# Designing a nanobody against an SCP2 sterol-binding domain

Our target was an SCP2 sterol-binding domain-containing protein from an Alphaproteobacteria bacterium.

Target sequence: MTLDTLIARFQDKLKTHPDFRATVKFDLGADGILLVDSTSRPGKVAAQDGEAQLTLTLAKDLLLGFMAGTKDPNVAYLTGKLKVKGPMGLAMKLNALLED

Starting nanobody, numbered sequentially along the chain: QVQLVESGGGSVQAGGSLRLSCAASGSLDGADYLGWFRQAPGKEREGVAALRKSDGSQYYANSVKGRFTVSLDNAKNTVYLQMNSLKPEDTALYYCAALKTDAGRRYTLPEEIYWGQGTQVTVSA

Predicted starting complex, target first:
């Protein structure tokens, strides 16, 4: 899955989750950075760096696994494959964007 | 509410072993995962090993696989981390953690984390 496909998927998720209001960054290392900014409507998703309330650092394939339901974010976090900087309460709200 | 208290840290030479204990006071019923994190000077806290309470599955960071073993003694309400073949790179403050997730949803990020105070492990060359 390319970054453009991830962007489109997160944009679709923002449309169906209007109560999610935050700035979240996905740092995918060599695959780039996705910035999800839903503090205003319509929410915006772009392949760019920026300031964010919550930063998730993980491999792209791991993020794809979360969204496909084949990888457990708790296991990834507990084993260092996922790093989370920011409030964990905000991370809980991100769960709705990661499911499909 | 659960309180977590770690013990068993100390200084050891490379190749040595240590066993960390994490005693929980209060009920662990709300926690879905039990695990260990570590934080070395100048680095972010990182997950090391974990146990899923529902089925006892164990998970490890790649850097510790084959050397560390996590376990739970339900009767003592205590989580252990057996650390063998220790390396200087394992030097860190080790934290016990209990992770609560949304019980109605599988494969979600943690909702709440309870942390211990940490216990220092120092491995000299």
């Amino acid at each position: 899955m390319t970054l453009d496909t991830l962007i489109a998927r997160f944009q679709d998720k923002l449309k169906t989750h209007p109560d999610f209001r935050a700035t979240v960054k996905f740092d995918l290392g060599a695959d780039g950075i996705l910035l999800v900014d839903s503090t205003s409507r319509p929410g915006k998703v772009a392949a760019q760096d920026g300031e964010a309330q919550l930063t998730l650092t993980l491999a792209k394939d791991l993020l794809l696994g979360f969204m496909a339901g084949t990888k457990d974010p708790n296991v990834a976090y507990l084993t260092g494959k996922l790093k989370v900087k920011g409030p964990m309460g905000l991370a809980m709200k991100l769960n709705a964007l990661l499911e499909d | 509410q659960v309180q977590l208290v770690e013990s068993g840290g100390g200084s050891v030479q490379a190749g040595g072993s240590l066993r960390l204990s994490c005693a929980a006071s209060g009920s662990l019923d709300g926690a879905d995962y039990l695990g260990w994190f570590r934080q070395a000077p100048g680095k972010e806290r990182e997950g090391v090993a974990a146990l899923r309470k529902s089925d006892g599955s164990q998970y490890y960071a790649n850097s510790v696989k084959g050397r560390f073993t996590v376990s739970l003694d339900n009767a003592k309400n205590t989580v252990y981390l057996q650390m063998n073949s220790l390396k200087p790179e394992d030097t860190a403050l080790y934290y016990c953690a209990a992770l609560k997730t949304d019980a109605g949803r599988r494969y979600t990020l943690p909702e709440e984390i309870y942390w211990g105070q940490g216990t220092q492990v120092t491995v000299s060359a």

Every structure and binding outcome here was predicted by computer, and none was measured.

## 1. T108G/I113V

The T108G/I113V mutant looked like a better binder than its parent, the starting nanobody, in the prediction. Both positions lay in CDR3. Glycine kept the backbone hydrogen bond to target Asn74 but gave up threonine's packing against Asn95, while valine stayed on target Met88 and let go of Tyr77.

Elsewhere, binder Asp102 gained a hydrogen bond to Asn95, Leu109 reached target Leu56, and framework Gly47 formed a backbone bond with target Gly80. Perhaps the smaller side chains let the loop settle closer. This mutant became the parent.

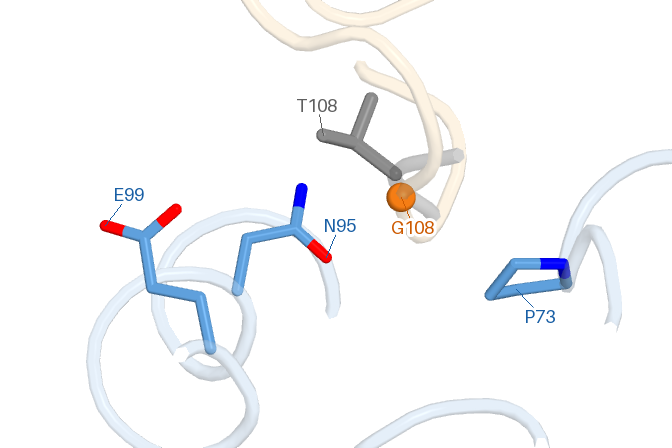
T108G near target Pro73, Asn95 and Glu99, with the old side chain gray, the new one orange and target residues blue. Throughout, dashed lines are the polar contacts of just the one model drawn; a bond that most other predictions lack is treated as absent in the text.

## 2. Y59W/P110Y

For Y59W/P110Y, the computed binding call was a loss. In CDR2, tryptophan rested on target Val75 just as tyrosine had. In CDR3, Tyr110 traded proline's contact with target Met88 for packing on Tyr77 and a backbone hydrogen bond to Asn74.

However, binder Asp102 lost target Met92 and Asn95, and Leu109 lost Leu56. Removing the rigid proline may have reshaped the loop at its neighbors' expense. The parent stayed.

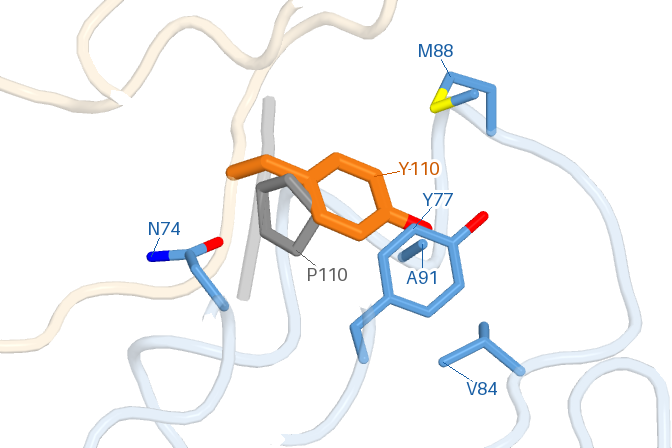
P110Y with target Asn74, Tyr77 and Met88.

## 3. Y33A/V113I

Set against the parent, Y33A/V113I was predicted to be far worse. Tyr33 in CDR1 had covered target Asn74, Val75 and Leu78, and Val113 had touched Met88. The mutant could not be placed reliably on the target, so there were no new contacts to inspect.

The starting nanobody had accommodated Ile113, which casts suspicion on alanine, probably too short to replace an aromatic ring here. Neither substitution was kept.

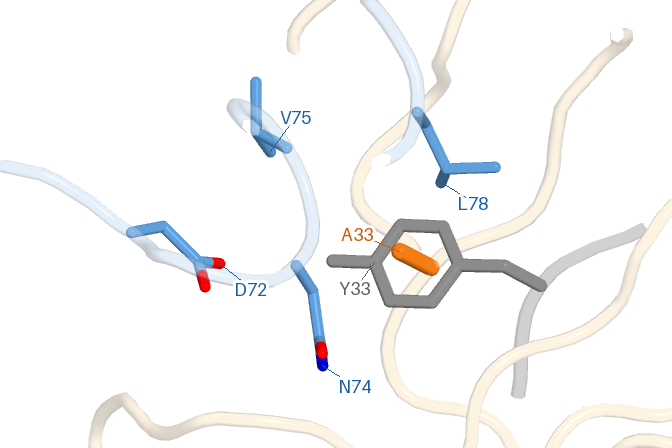
Y33A with target Asp72, Asn74, Val75 and Leu78.

## 4. R105K/G108I

The binder bearing R105K/G108I was predicted to engage the target less tightly than the parent. Arg105 in CDR3 had lain against target Asn95 and formed a salt bridge with Glu99, whereas lysine only grazed Glu99. The charge was the same, but arginine's longer reach and flat guanidinium group may matter.

Ile108 kept the backbone bond to target Asn74 and added packing on Asn95, yet binder Asp102 lost Met92 and Asn95, and Leu109 lost Leu56. The parent was retained.

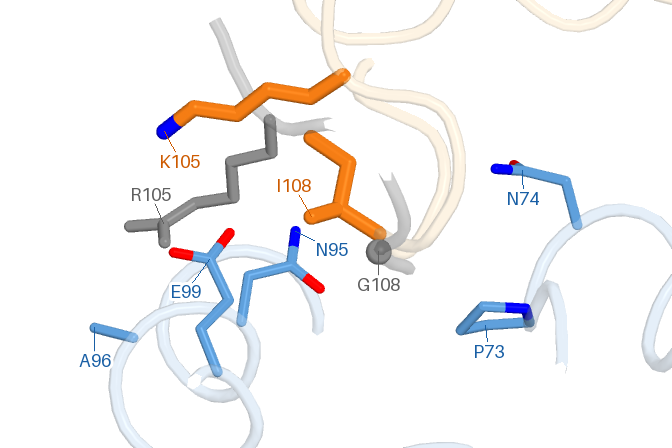
G108I and R105K with target Asn74, Asn95 and Glu99.

## 5. A31I/L99P/L109F

Following A31I/L99P/L109F, predicted binding was enhanced. Position 31 in CDR1 made no lasting contact before or after. Proline at binder position 99, in CDR3, kept target Leu78 but lost Asn74.

Now consider position 109. Leucine had touched target Leu56, Pro73, Ala91 and Leu94. Phenylalanine left Leu94, kept the others and extended to Phe66, Leu82, Asn95 and Leu98, preserving the backbone bond to Asn95. Filling this largely hydrophobic pocket plausibly outweighed the loss of the Gly47 and Asp102 contacts, though the substitutions were not separated. All three entered the new parent.

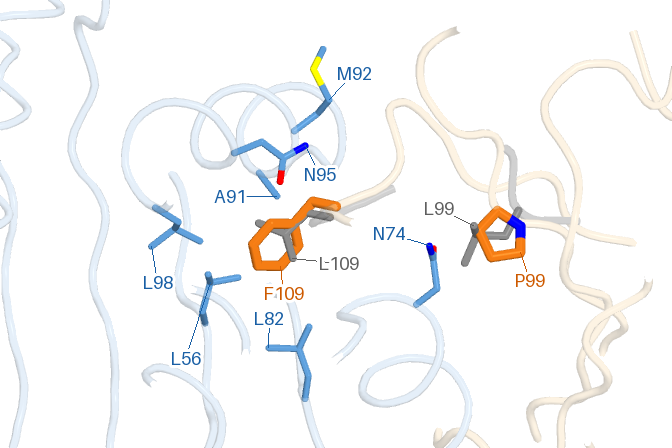
L109F and L99P with target Leu56, Asn74, Leu82, Ala91 and Leu98.

## 6. F109N/P110Y

The F109N/P110Y mutant looked like a far worse binder than the parent in the model. Phe109 had filled the pocket and Pro110 had rested on target Met88, but without them no trustworthy binding arrangement emerged. A small polar amide would be a poor match for a greasy cavity, and losing proline may have compounded the problem. The parent stood.

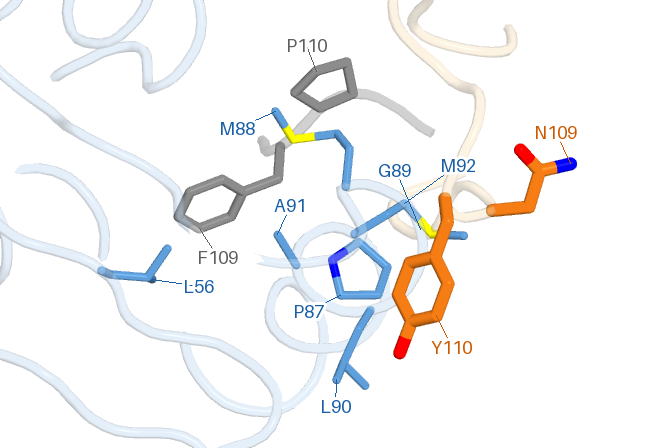
F109N and P110Y, laid onto the parent's pose, near target Leu56, Met88, Ala91 and Met92.

## 7. D102T/E112Y

The predicted call for D102T/E112Y was a loss. Both CDR3 positions were peripheral in this parent. Threonine brushed target Met92 as aspartate had, and tyrosine lost glutamate's faint contact with Met88. Binder Glu111 also came away from Met92. These small shifts did not clearly explain the result, and the mutant was dropped.

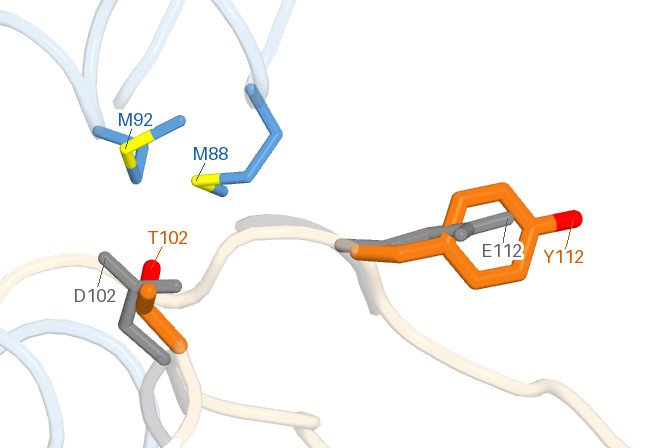
D102T and E112Y with target Met88 and Met92.

## 8. P99L/E111L

Compared with the parent, P99L/E111L came out about equivalent in predicted binding. Leucine at binder position 99 regained target Asn74 while holding Leu78. Leu111 lay against target Met92 as glutamate had, and binder Tyr107 picked up target Gly69, Thr70 and Lys71. Additional contacts thus brought no evident benefit, and the parent was unchanged.

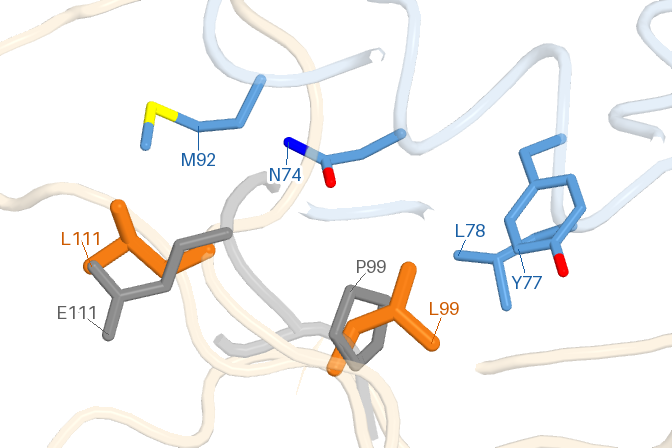
P99L and E111L with target Asn74, Leu78 and Met92.

## 9. Y107T/G108H/E111H

The binder bearing Y107T/G108H/E111H was expected to engage the target about as tightly as the parent. Position 107 shifted from target Asp72 to Gly69, and His111 remained on Met92. Gly108 had only skimmed the surface in this parent, but histidine bonded to target Asn74 through its backbone and also hydrogen-bonded to Asn95 and Glu99.

So position 108 had room for a sizable polar side chain, whose bonds may have offset the loss of the neighboring tyrosine. The parent again stayed.

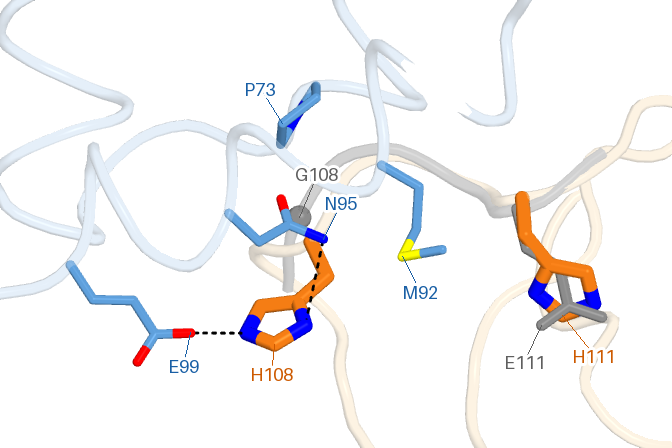
G108H and E111H with target Met92, Asn95 and Glu99.

## 10. F109Y/P110T

Following F109Y/P110T, predicted binding was greatly reduced. Tyr109 lay outside the pocket, against target Met92 and Ala96, and lost the backbone bond to Asn95. Thr110 exchanged target Met88 for a hydrogen bond to Asn74, and binder Tyr107 gained Pro73.

Tyrosine adds only a hydroxyl to phenylalanine, but burying that group without a partner is costly. That could explain the displaced ring, although proline was removed too. Neither substitution survived.

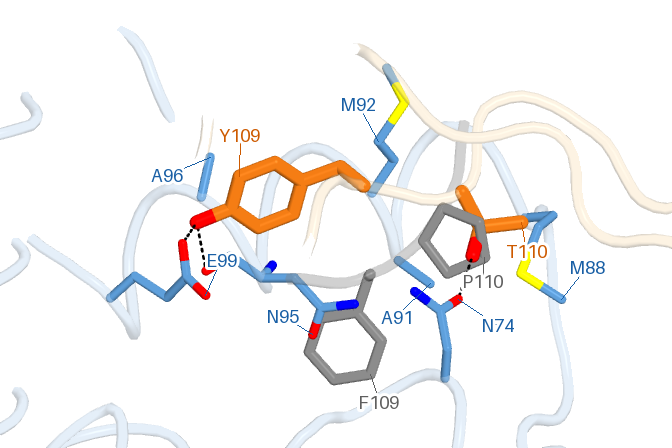
F109Y and P110T with target Asn74, Met92, Asn95 and Ala96.

## 11. F109L/V113I

The F109L/V113I mutant looked like a worse binder than the parent, as modelled. Leucine kept target Pro73, Ala91 and the backbone bond to Asn95, but no longer reached Leu56, Phe66, Leu82 or Leu98. Ile113 moved from target Met88 to Tyr77. Binder Gly108 gained a backbone bond to Asp72, while Tyr33 lost Asn74.

Leucine seemed to have suitable chemistry but too little volume for the pocket. The parent was kept.

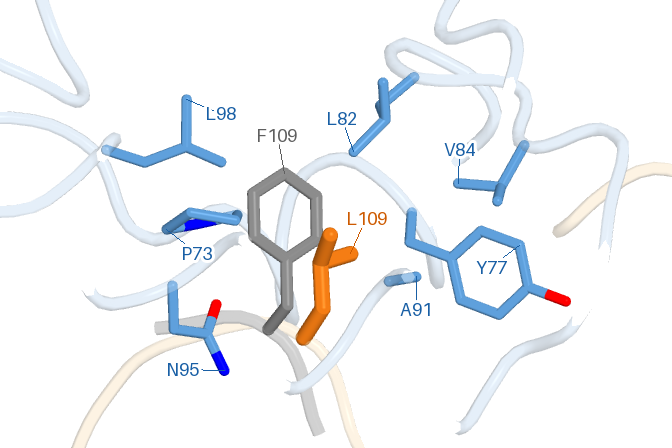
F109L with target Pro73, Leu82, Ala91 and Leu98.

## 12. Y33H/P99L

For Y33H/P99L, the computed binding call was a gain. Histidine kept tyrosine's hydrogen bond to target Asp72 and its packing on Asp72 and Asn74, while releasing Val75 and Leu78. Binder Leu99 touched both Asn74 and Leu78. Meanwhile, binder Arg52 formed a salt bridge with Asp72, Ala49 made a backbone bond with Leu78, and Asp102 settled against Met92.

The smaller ring may have let its neighbors approach more closely. P99L had brought no gain alongside E111L, which points toward histidine without proving it. This mutant became the parent.

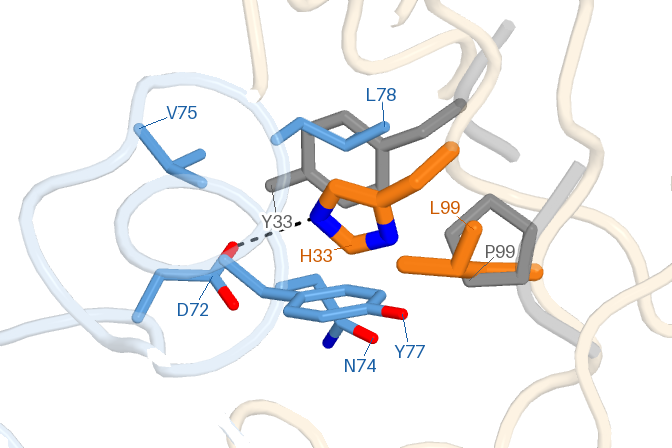
Y33H and P99L with target Asp72, Asn74, Val75 and Leu78.

## 13. R52L/F109L/P110G

Against this parent, R52L/F109L/P110G was predicted to be far worse. Leucine at position 52 in CDR2 could not replace the salt bridge to target Asp72. Leu109 again filled only part of the pocket, and Gly110 swapped target Met88 for a backbone bond to Asn74.

Binder Tyr60 gained a backbone bond to target Lys81, but the Asp102 bond to Asn95 and the Arg105 bridge to Glu99 disappeared. With so much disturbed, no single substitution could take the blame. All were discarded.

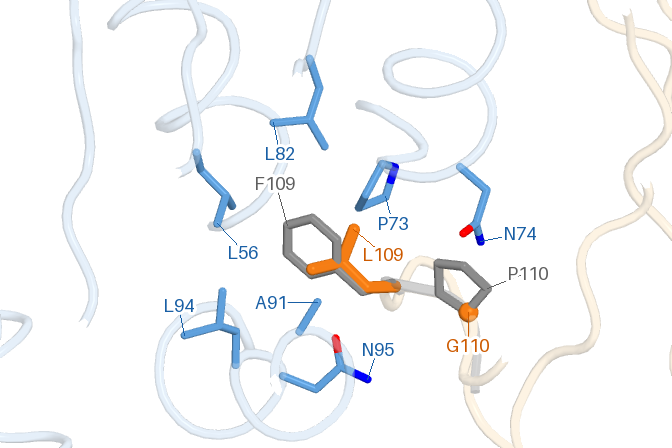
F109L and P110G with target Leu56, Pro73, Asn74, Ala91 and Leu94.

## 14. H33Y/S54R

The binder bearing H33Y/S54R was predicted to engage the target far less tightly than the parent. Tyrosine kept the hydrogen bond to target Asp72 and recovered Val75 and Leu78. Position 54 in CDR2 had no stable contact as serine or arginine.

Binder Tyr107 gained target Gly69, but the Ala49, Arg52 and Asp102 contacts that had arrived with histidine vanished. That fitted the idea that tyrosine hinders its neighbors, though Arg54 could have acted indirectly. The parent remained.

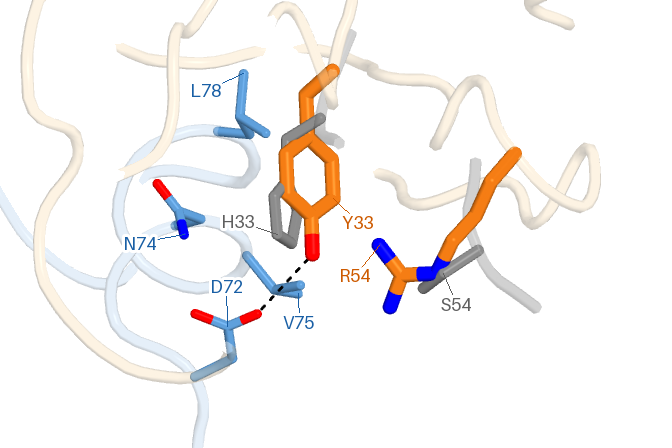
H33Y and S54R with target Asp72, Asn74, Val75 and Leu78.

## 15. R52G/Y107F

Following R52G/Y107F, predicted binding fell sharply. Glycine removed the salt bridge to target Asp72, and binder His33 abandoned Asp72 and Asn74 for Leu78. Phe107 kept tyrosine's contacts with target Lys71 and Asp72 and added Gly69 and Thr70. Binder Gly108 and Pro110 also found contacts, with Asp72 and Asn74 respectively.

These additions did not compensate, suggesting that Arg52 and His33 gripped Asp72 as a pair. The mutant was set aside.

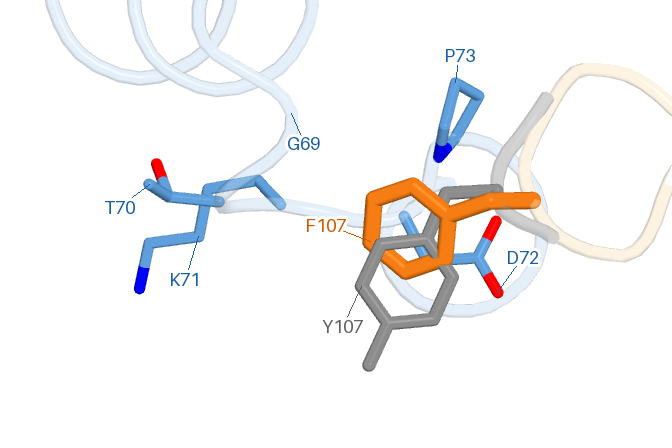
Y107F with target Gly69, Thr70, Lys71 and Asp72.

## 16. G35T/R52N

The G35T/R52N mutant looked like a far worse binder than the parent in the prediction. Neutral, shorter asparagine made no lasting contact where arginine had paired with target Asp72, and His33 lost its packing there. Thr35 in CDR1 lost glycine's slight contact with target Leu78, and framework Val48 and Ala49 lost their backbone bonds to that residue.

Binder Tyr107 gained target Thr70 and Phe109 gained Leu94, apparently to little effect. The missing charge and added bulk at position 35 could both have contributed. The parent held.

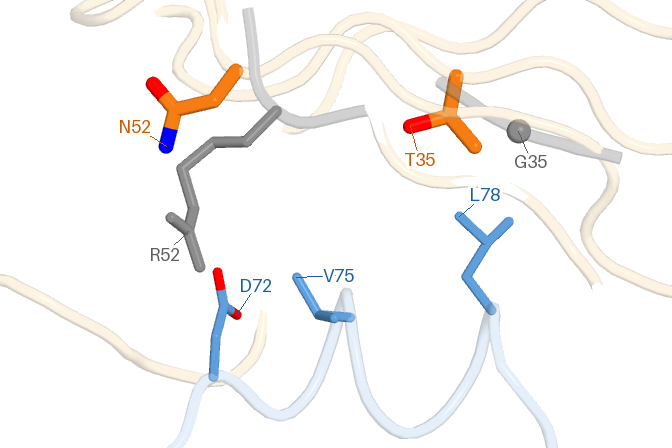
R52N and G35T with target Asp72, Val75 and Leu78.

## 17. H33Y/S54R/A103P

The computed call for H33Y/S54R/A103P was a loss. Tyr33 again spread onto target Val75 and Leu78, binder Tyr107 gained Gly69 and Thr70, and the Ala49, Arg52 and Asp102 contacts were lost. Neither Arg54 nor Pro103 in CDR3 held a contact with the target.

The drop was smaller than with H33Y/S54R alone, so proline may have helped, though the contacts did not show how. The parent was retained.

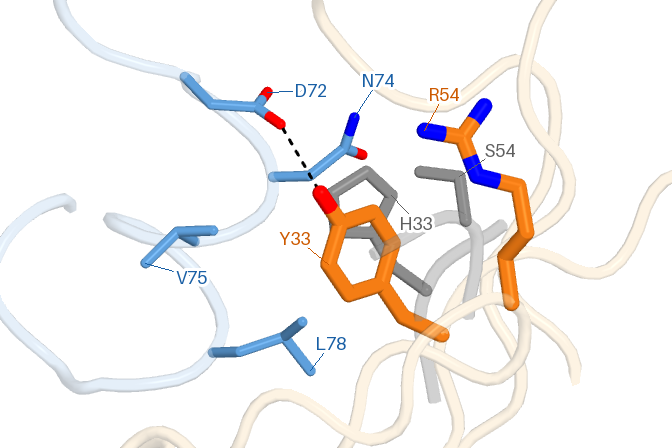
H33Y and S54R with target Asp72, Asn74, Val75 and Leu78.

## What the target wanted

The best design was mutant 12, carrying A31I, Y33H, T108G, L109F and I113V relative to the start. It was predicted to bind far better than the starting nanobody, with a confidently modelled interface.

Final sequence: QVQLVESGGGSVQAGGSLRLSCAASGSLDGIDHLGWFRQAPGKEREGVAALRKSDGSQYYANSVKGRFTVSLDNAKNTVYLQMNSLKPEDTALYYCAALKTDAGRRYGFPEEVYWGQGTQVTVSA

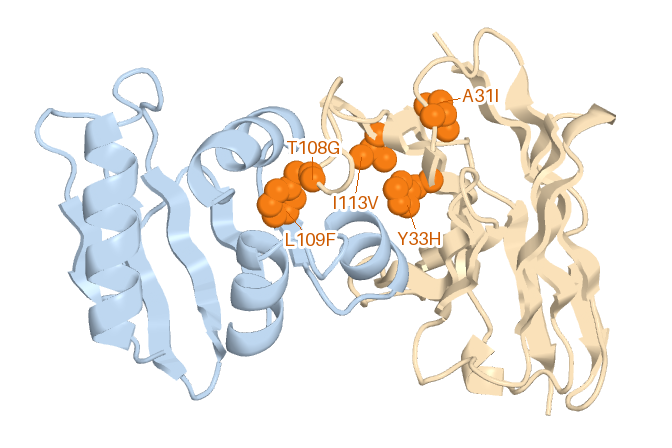
The final complex, with the target pale blue, the binder pale orange and side chains that differ from the start as orange spheres.

The predictions favored a large, wholly nonpolar side chain at binder position 109, with phenylalanine filling the pocket lined by target Leu56, Phe66, Pro73, Leu82, Ala91 and Leu98. Around target Asp72, they favored a compact hydrogen-bonding ring, His33, together with a long positive side chain, Arg52. Binder Arg105 supplied another salt bridge, to target Glu99.

Between these sites, binder Phe37, Ala50 and Leu99 surrounded target Leu78, while Val48 and Ala49 bonded to its backbone. Binder Gly108 made a backbone bond to target Asn74, and Pro110 and Val113 covered Met88. Positions 107, 108 and 111 appeared to allow some variety.

The predictions argued against smaller or polar residues at 109, alanine or a return to tyrosine at 33, and replacing Arg52, Arg105 or Pro110. Because substitutions always came in groups, these preferences remained inferences. Still, extra contacts at the edge never rescued a mutant that had weakened the pocket or the grip on Asp72.